# Mutating an antibody Fv against a helicase associated domain

The target is a helicase associated domain-containing protein from Streptomycetaceae, possibly a single domain of it: APLGAFERGVAALAQYKAREGSVTVPRGHVERLEDGSEVKLGVFLSNSKSRRAKLTADRLQALAGLGLEWAAQEGAA

The starting binder is an antibody Fv: VH: QVQLVQSGAEVKKPGSSVKVSCKASGGTLSSYTVSWVRQAPGQGLEWMGGIFSKYGVTNYAQKFQGRVTITADESTSTAYMELSSLRSEDTAVYYCARPLGPDLWLALGYWGRGTLVTVSS VL: DIQMTQSPSTLSASVGDRVTITCRASEGIKNRLAWYQQKPGKAPKLLIYKYDTLQSGVPSRFSGSRSGTEFTLTISSLQPDDFATYYCQQNKGFLATFGGGTKVEIK

The site is mostly helical, comprising target F6, E7 and V10 and the stretch from A57 to L66, along with A71, A72 and the loop residue E74. Numbering is sequential along each chain. Binder residues carry the label VH or VL, and unlabeled residues belong to the target.

All structures are models, and every statement about binding is a prediction computed from them, not a measurement. Each design is compared with the parent, the best sequence up to that point.

## Design 1

VH Y55V/VL F94S is predicted to weaken binding greatly. In the parent, VH Y55 of CDR-H2 lies against F6, E7, V10, D58, R59 and A62 and hydrogen-bonds to D58, while VL F94 of CDR-L3 covers G65. The mutant cannot be placed reliably on the target, but both replacements remove a ring, and valine has no hydroxyl to offer D58.

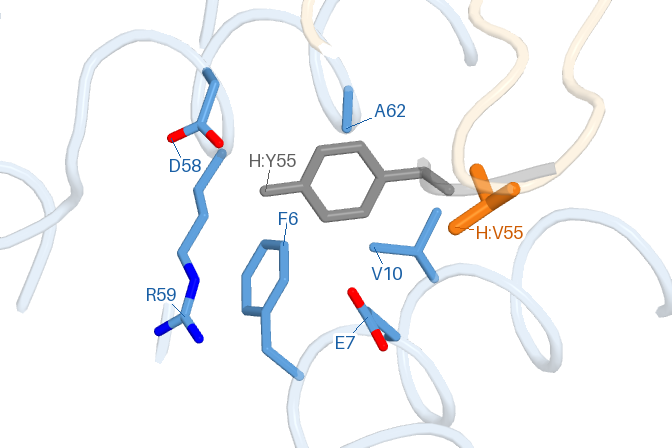
VH Y55V near target F6, E7, V10 and D58, with the old side chain gray, the new one orange and target residues blue. Dashes in these pictures mark polar contacts in a single prediction; the description keeps to bonds found in a majority of the models.

## Design 2

VH Y55R/VL F94Y ranks far worse. Arginine could in principle pair with E7 or D58, but it lacks tyrosine's broad ring to set against F6 and V10. VL Y94 adds only a hydroxyl. With the complex again uncertain, any explanation is inference.

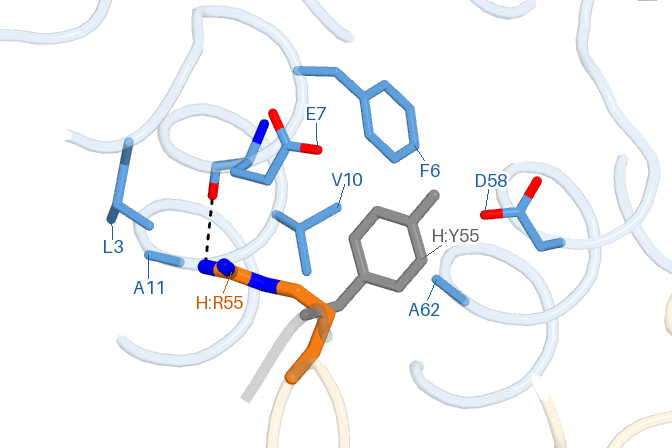
VH Y55R with target F6, E7, V10 and D58.

## Design 3

VH Y55V/VL K92H underperforms badly in silico and yields no dependable model. VL K92 only grazes E69 in the parent, so suspicion falls on the lost tyrosine, although neither mutation is tested alone.

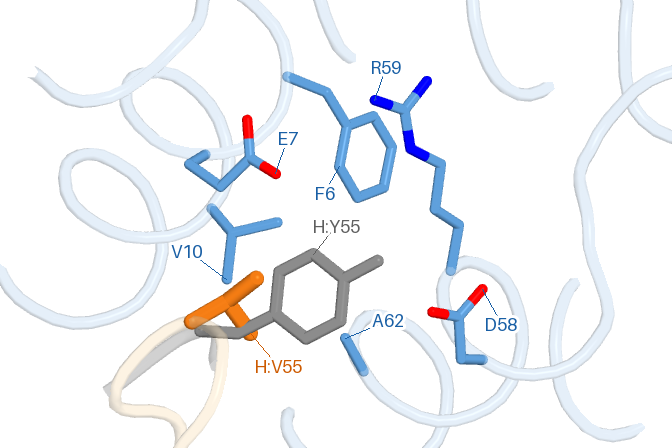
VH Y55V beside target F6, V10, D58 and R59.

## Design 4

VH Y55W/D103E is computed to be strongly unfavorable, and its binding mode is unresolved. VH D103 of CDR-H3 merely brushes A57, and glutamate keeps its charge. Tryptophan is aromatic but bulkier than tyrosine and lacks the hydroxyl, so a ring alone may not suffice.

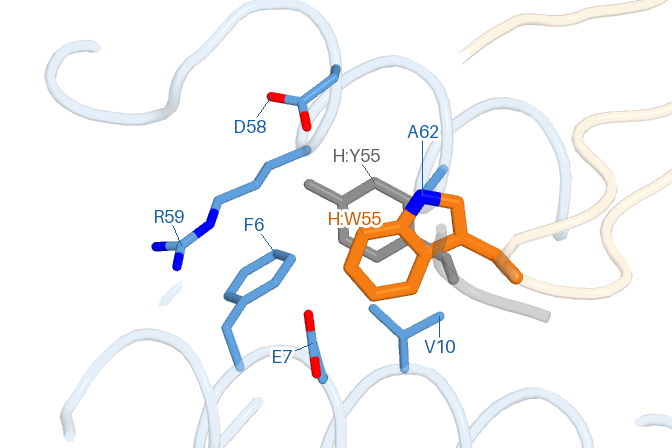
VH Y55W among target F6, E7, V10 and D58.

## Design 5

With VH K54Y/D103T, predicted binding is sharply reduced. VH K54 forms a salt bridge with D58 in the parent, which neutral tyrosine cannot reproduce. That loss seems more consequential than the change at peripheral VH D103, but no reliable structure confirms it.

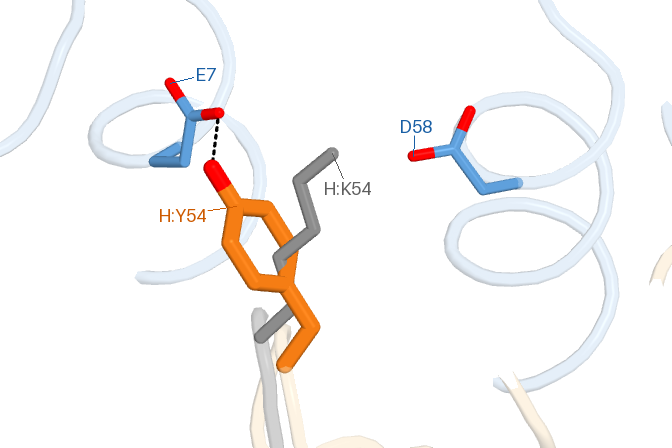
VH K54Y with target E7 and D58.

## Design 6

VH Y55H/N59L ranks worse. Histidine retains a ring and can hydrogen-bond, yet may be too short to span the tyrosine's site. Leucine removes the amide of VH N59, which sits at the edge of G65. The mutant's placement is uncertain.

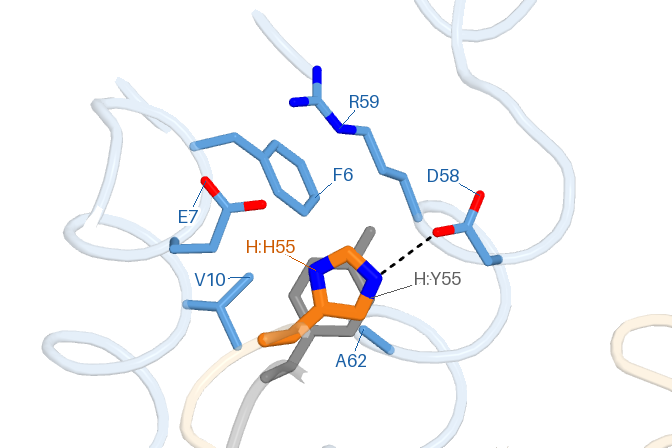
VH Y55H near target F6, V10, D58 and A62.

## Design 7

VH T33S/P102M is predicted to weaken binding. Serine gives up the methyl group of VH T33, a CDR-H1 residue resting against Q61. VH P102 lightly contacts A57, D58 and Q61, and replacing it may loosen CDR-H3. No trustworthy complex emerges to test either idea.

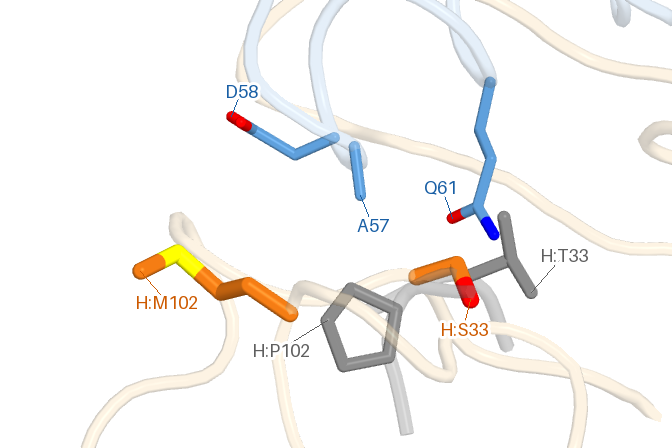
VH P102M and T33S with target A57, D58 and Q61.

## Design 8

VH T33I/F52L outperforms the parent in silico by a wide margin. VH I33 still meets Q61, and VH L52 keeps the phenylalanine's contacts with D58, Q61 and A62. What is new is a hydrogen bond from the VH P102 backbone to Q61. The two aliphatic side chains may fit the helix more closely and let CDR-H3 settle, though their contributions cannot be separated. This design becomes the parent.

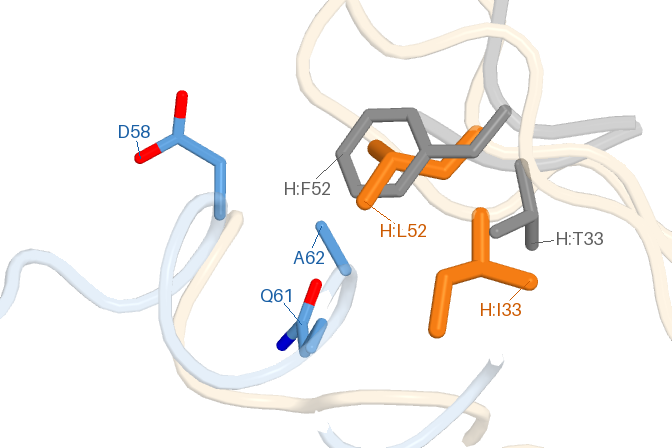
VH F52L and T33I against target D58, Q61 and A62.

## Design 9

Predicted binding is improved by VH D103E/VL F94N. Where phenylalanine only covered G65, VL N94 contacts both A64 and G65 and hydrogen-bonds to the Q61 backbone. VH N59 also closes on G65 and bonds to its backbone. Glycine leaves the main chain accessible, which suits small amides.

VH E103 stays marginal, near A57, so the asparagine is the likelier contributor, though it is not isolated. Both mutations are carried forward in the new parent.

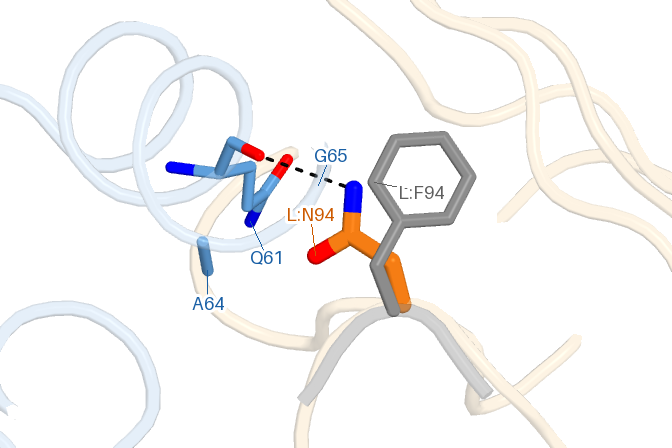
VL F94N with target Q61, A64 and G65.

## Design 10

VH K54L/Y55L ranks far below the parent and gives no reliable complex. Leucines can supply nonpolar surface, but neither the salt bridge nor the hydrogen bond to D58. This part of the site appears to need polar partners as well.

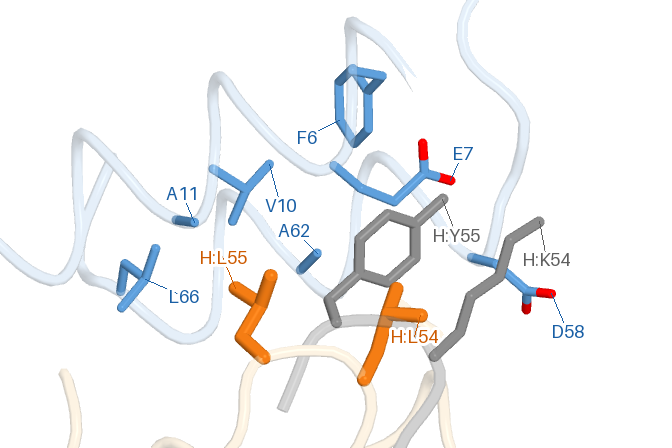
VH Y55L and K54L near target F6, E7, V10 and D58.

## Design 11

VH I33V/N59Y is computed to be highly unfavorable. The shorter VH V33 hardly reaches Q61. VH Y59 still lies against G65 but loses the backbone hydrogen bond, and VL N94 loses its own bond to Q61 and its contact with A64. The bulky ring may disrupt the arrangement that serves both amides.

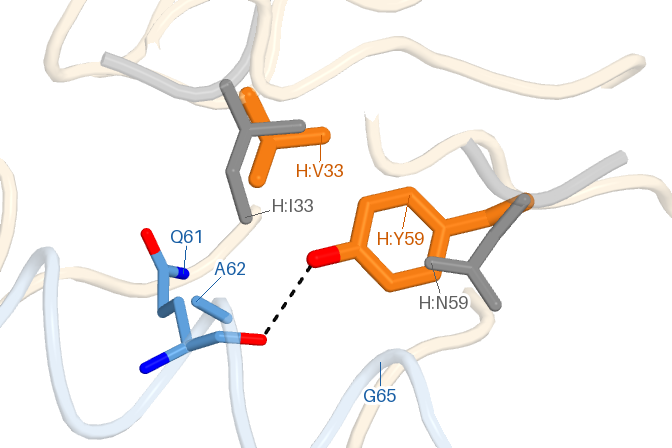
VH N59Y and I33V with target Q61, A62 and G65.

## Design 12

VH L52M/N59D is predicted to weaken binding substantially. In this parent VH L52 contacts Q61 and A62, whereas methionine contacts D58 and Q61. VH D59 withdraws from G65, and the hydrogen bond disappears. Aspartate matches asparagine in size but cannot donate to a backbone carbonyl, a plausible cause.

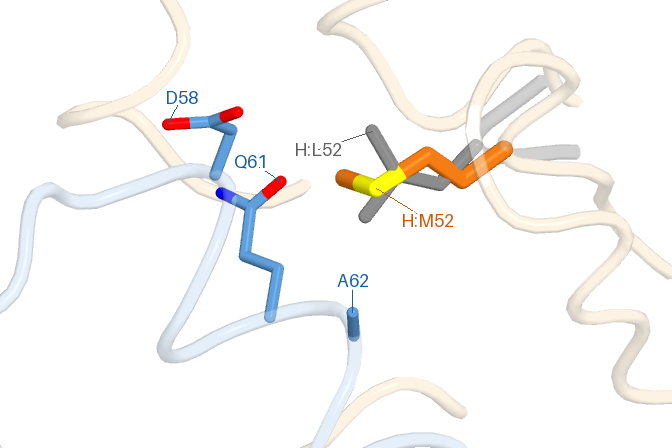
VH L52M beside target D58, Q61 and A62.

## Design 13

Predicted binding is essentially unchanged by VL K30L/Y51A. In CDR-L1, leucine contacts E74 as lysine did, suggesting that the charge matters little. VL position 51, in CDR-L2, has no persistent target contact either way. VL R32 gains a hydrogen bond to the A72 backbone without evident benefit, and the parent is retained.

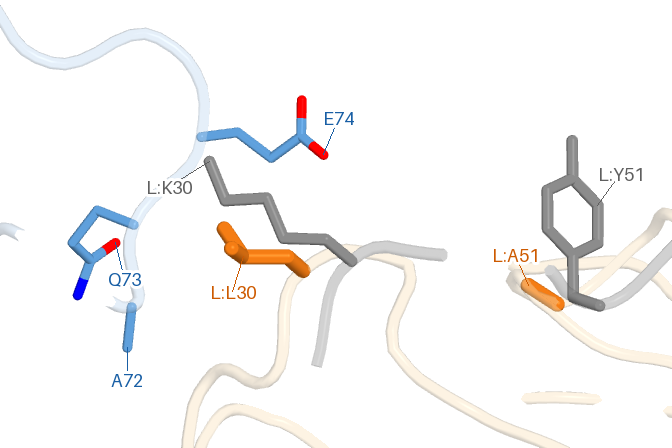
VL K30L and Y51A with target A72, Q73 and E74.

## Design 14

VH S31D/VL N94D ranks much worse. VH S31 only skims D58 and Q61, but aspartate puts a negative charge close to D58, where repulsion is expected. VL D94 keeps G65 while losing A64 and the Q61 backbone bond, consistent with a need for a donor. Contacts of VH Y55 with R59 and VH N59 with G65 also lapse.

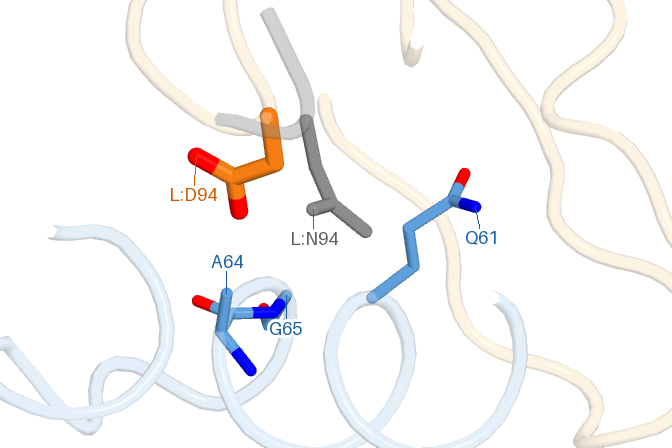
VL N94D with target Q61, A64 and G65.

## Design 15

VH W105Y/VL N94S falls far short of the parent in silico. VH W105 of CDR-H3 spreads across L60, Q61, A64 and A72, while the smaller tyrosine retains only Q61. VL S94 makes faint contact with A64 and G65 and seems too short to bond to Q61. VH N59 also loses its packing against G65.

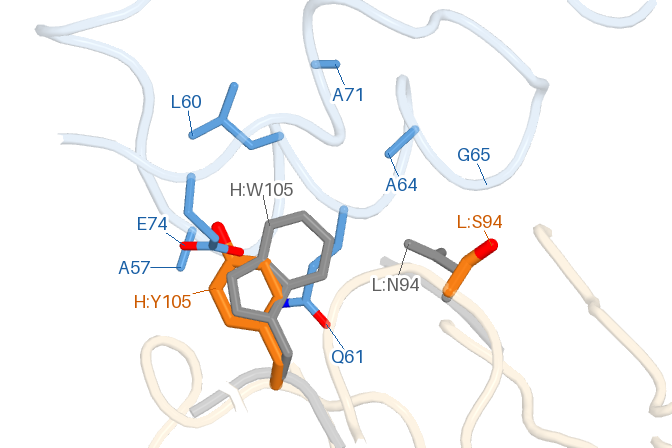
VH W105Y and VL N94S near target L60, Q61, A64 and G65.

## Design 16

With VH W105R/VL K92R, predicted binding drops steeply. VH R105 contacts A72 and bonds to its backbone, but abandons L60, Q61 and A64 and approaches the like-charged R52. VL position 92 remains marginal at A72.

VL N94 trades its Q61 bond for one to the G65 backbone and loses A64, while VH N59 packs less against G65 and VH P102 gains A57. The new contacts apparently cannot replace the broad, largely nonpolar coverage of tryptophan.

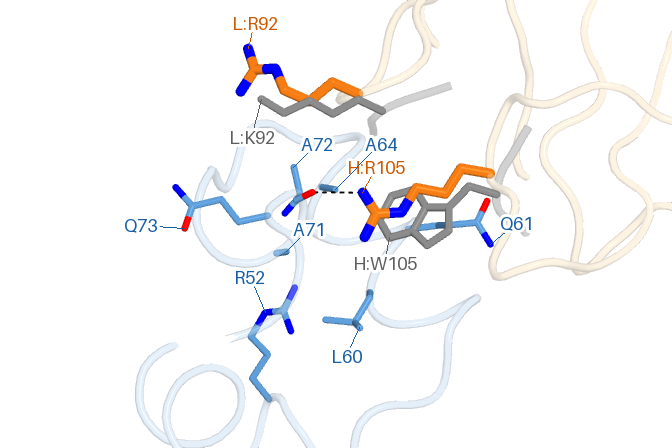
VH W105R and VL K92R with target R52, L60, Q61 and A72.

## The final design and what the predictions favor

The best overall is design 9, carrying VH T33I/F52L/D103E and VL F94N. It ranks far better than the start, and its interface is modeled with confidence.

Its sequence is: VH: QVQLVQSGAEVKKPGSSVKVSCKASGGTLSSYIVSWVRQAPGQGLEWMGGILSKYGVTNYAQKFQGRVTITADESTSTAYMELSSLRSEDTAVYYCARPLGPELWLALGYWGRGTLVTVSS VL: DIQMTQSPSTLSASVGDRVTITCRASEGIKNRLAWYQQKPGKAPKLLIYKYDTLQSGVPSRFSGSRSGTEFTLTISSLQPDDFATYYCQQNKGNLATFGGGTKVEIK

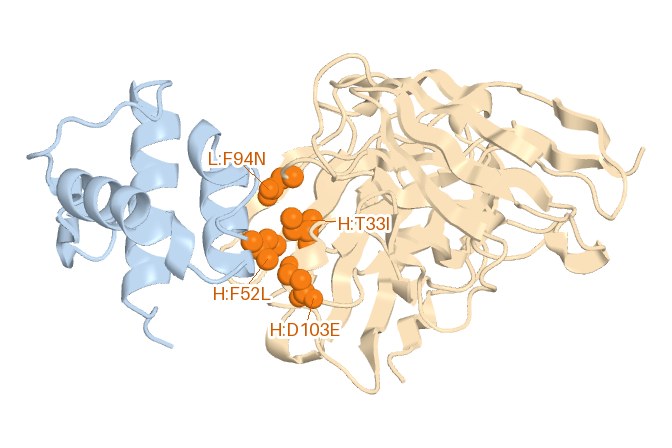
The final complex, with the target pale blue, the binder pale orange and side chains that differ from the start as orange spheres.

Because mutations come in pairs, preferences at single positions are inferences. Around D58, the predictions favor a positive charge at VH 54 and tyrosine at VH 55, which combines a hydrogen bond with packing against F6 and V10. Every design that replaces either residue ranks worse.

Around Q61 and A62, they favor isoleucine at VH 33 and leucine at VH 52, with VH P102 offering its backbone to Q61. VH V57, never varied, lies against A62, G65 and L66. Tryptophan at VH 105 covers the patch formed by L60, A64 and A72, while asparagines at VH 59 and VL 94 bond to the backbone of G65 and Q61, respectively. VL 30 and VL 51 appear tolerant.

The predictions argue against negative charge near D58, positive charge near R52, smaller side chains at VH 33 and VH 105, and acidic replacements for the two asparagines.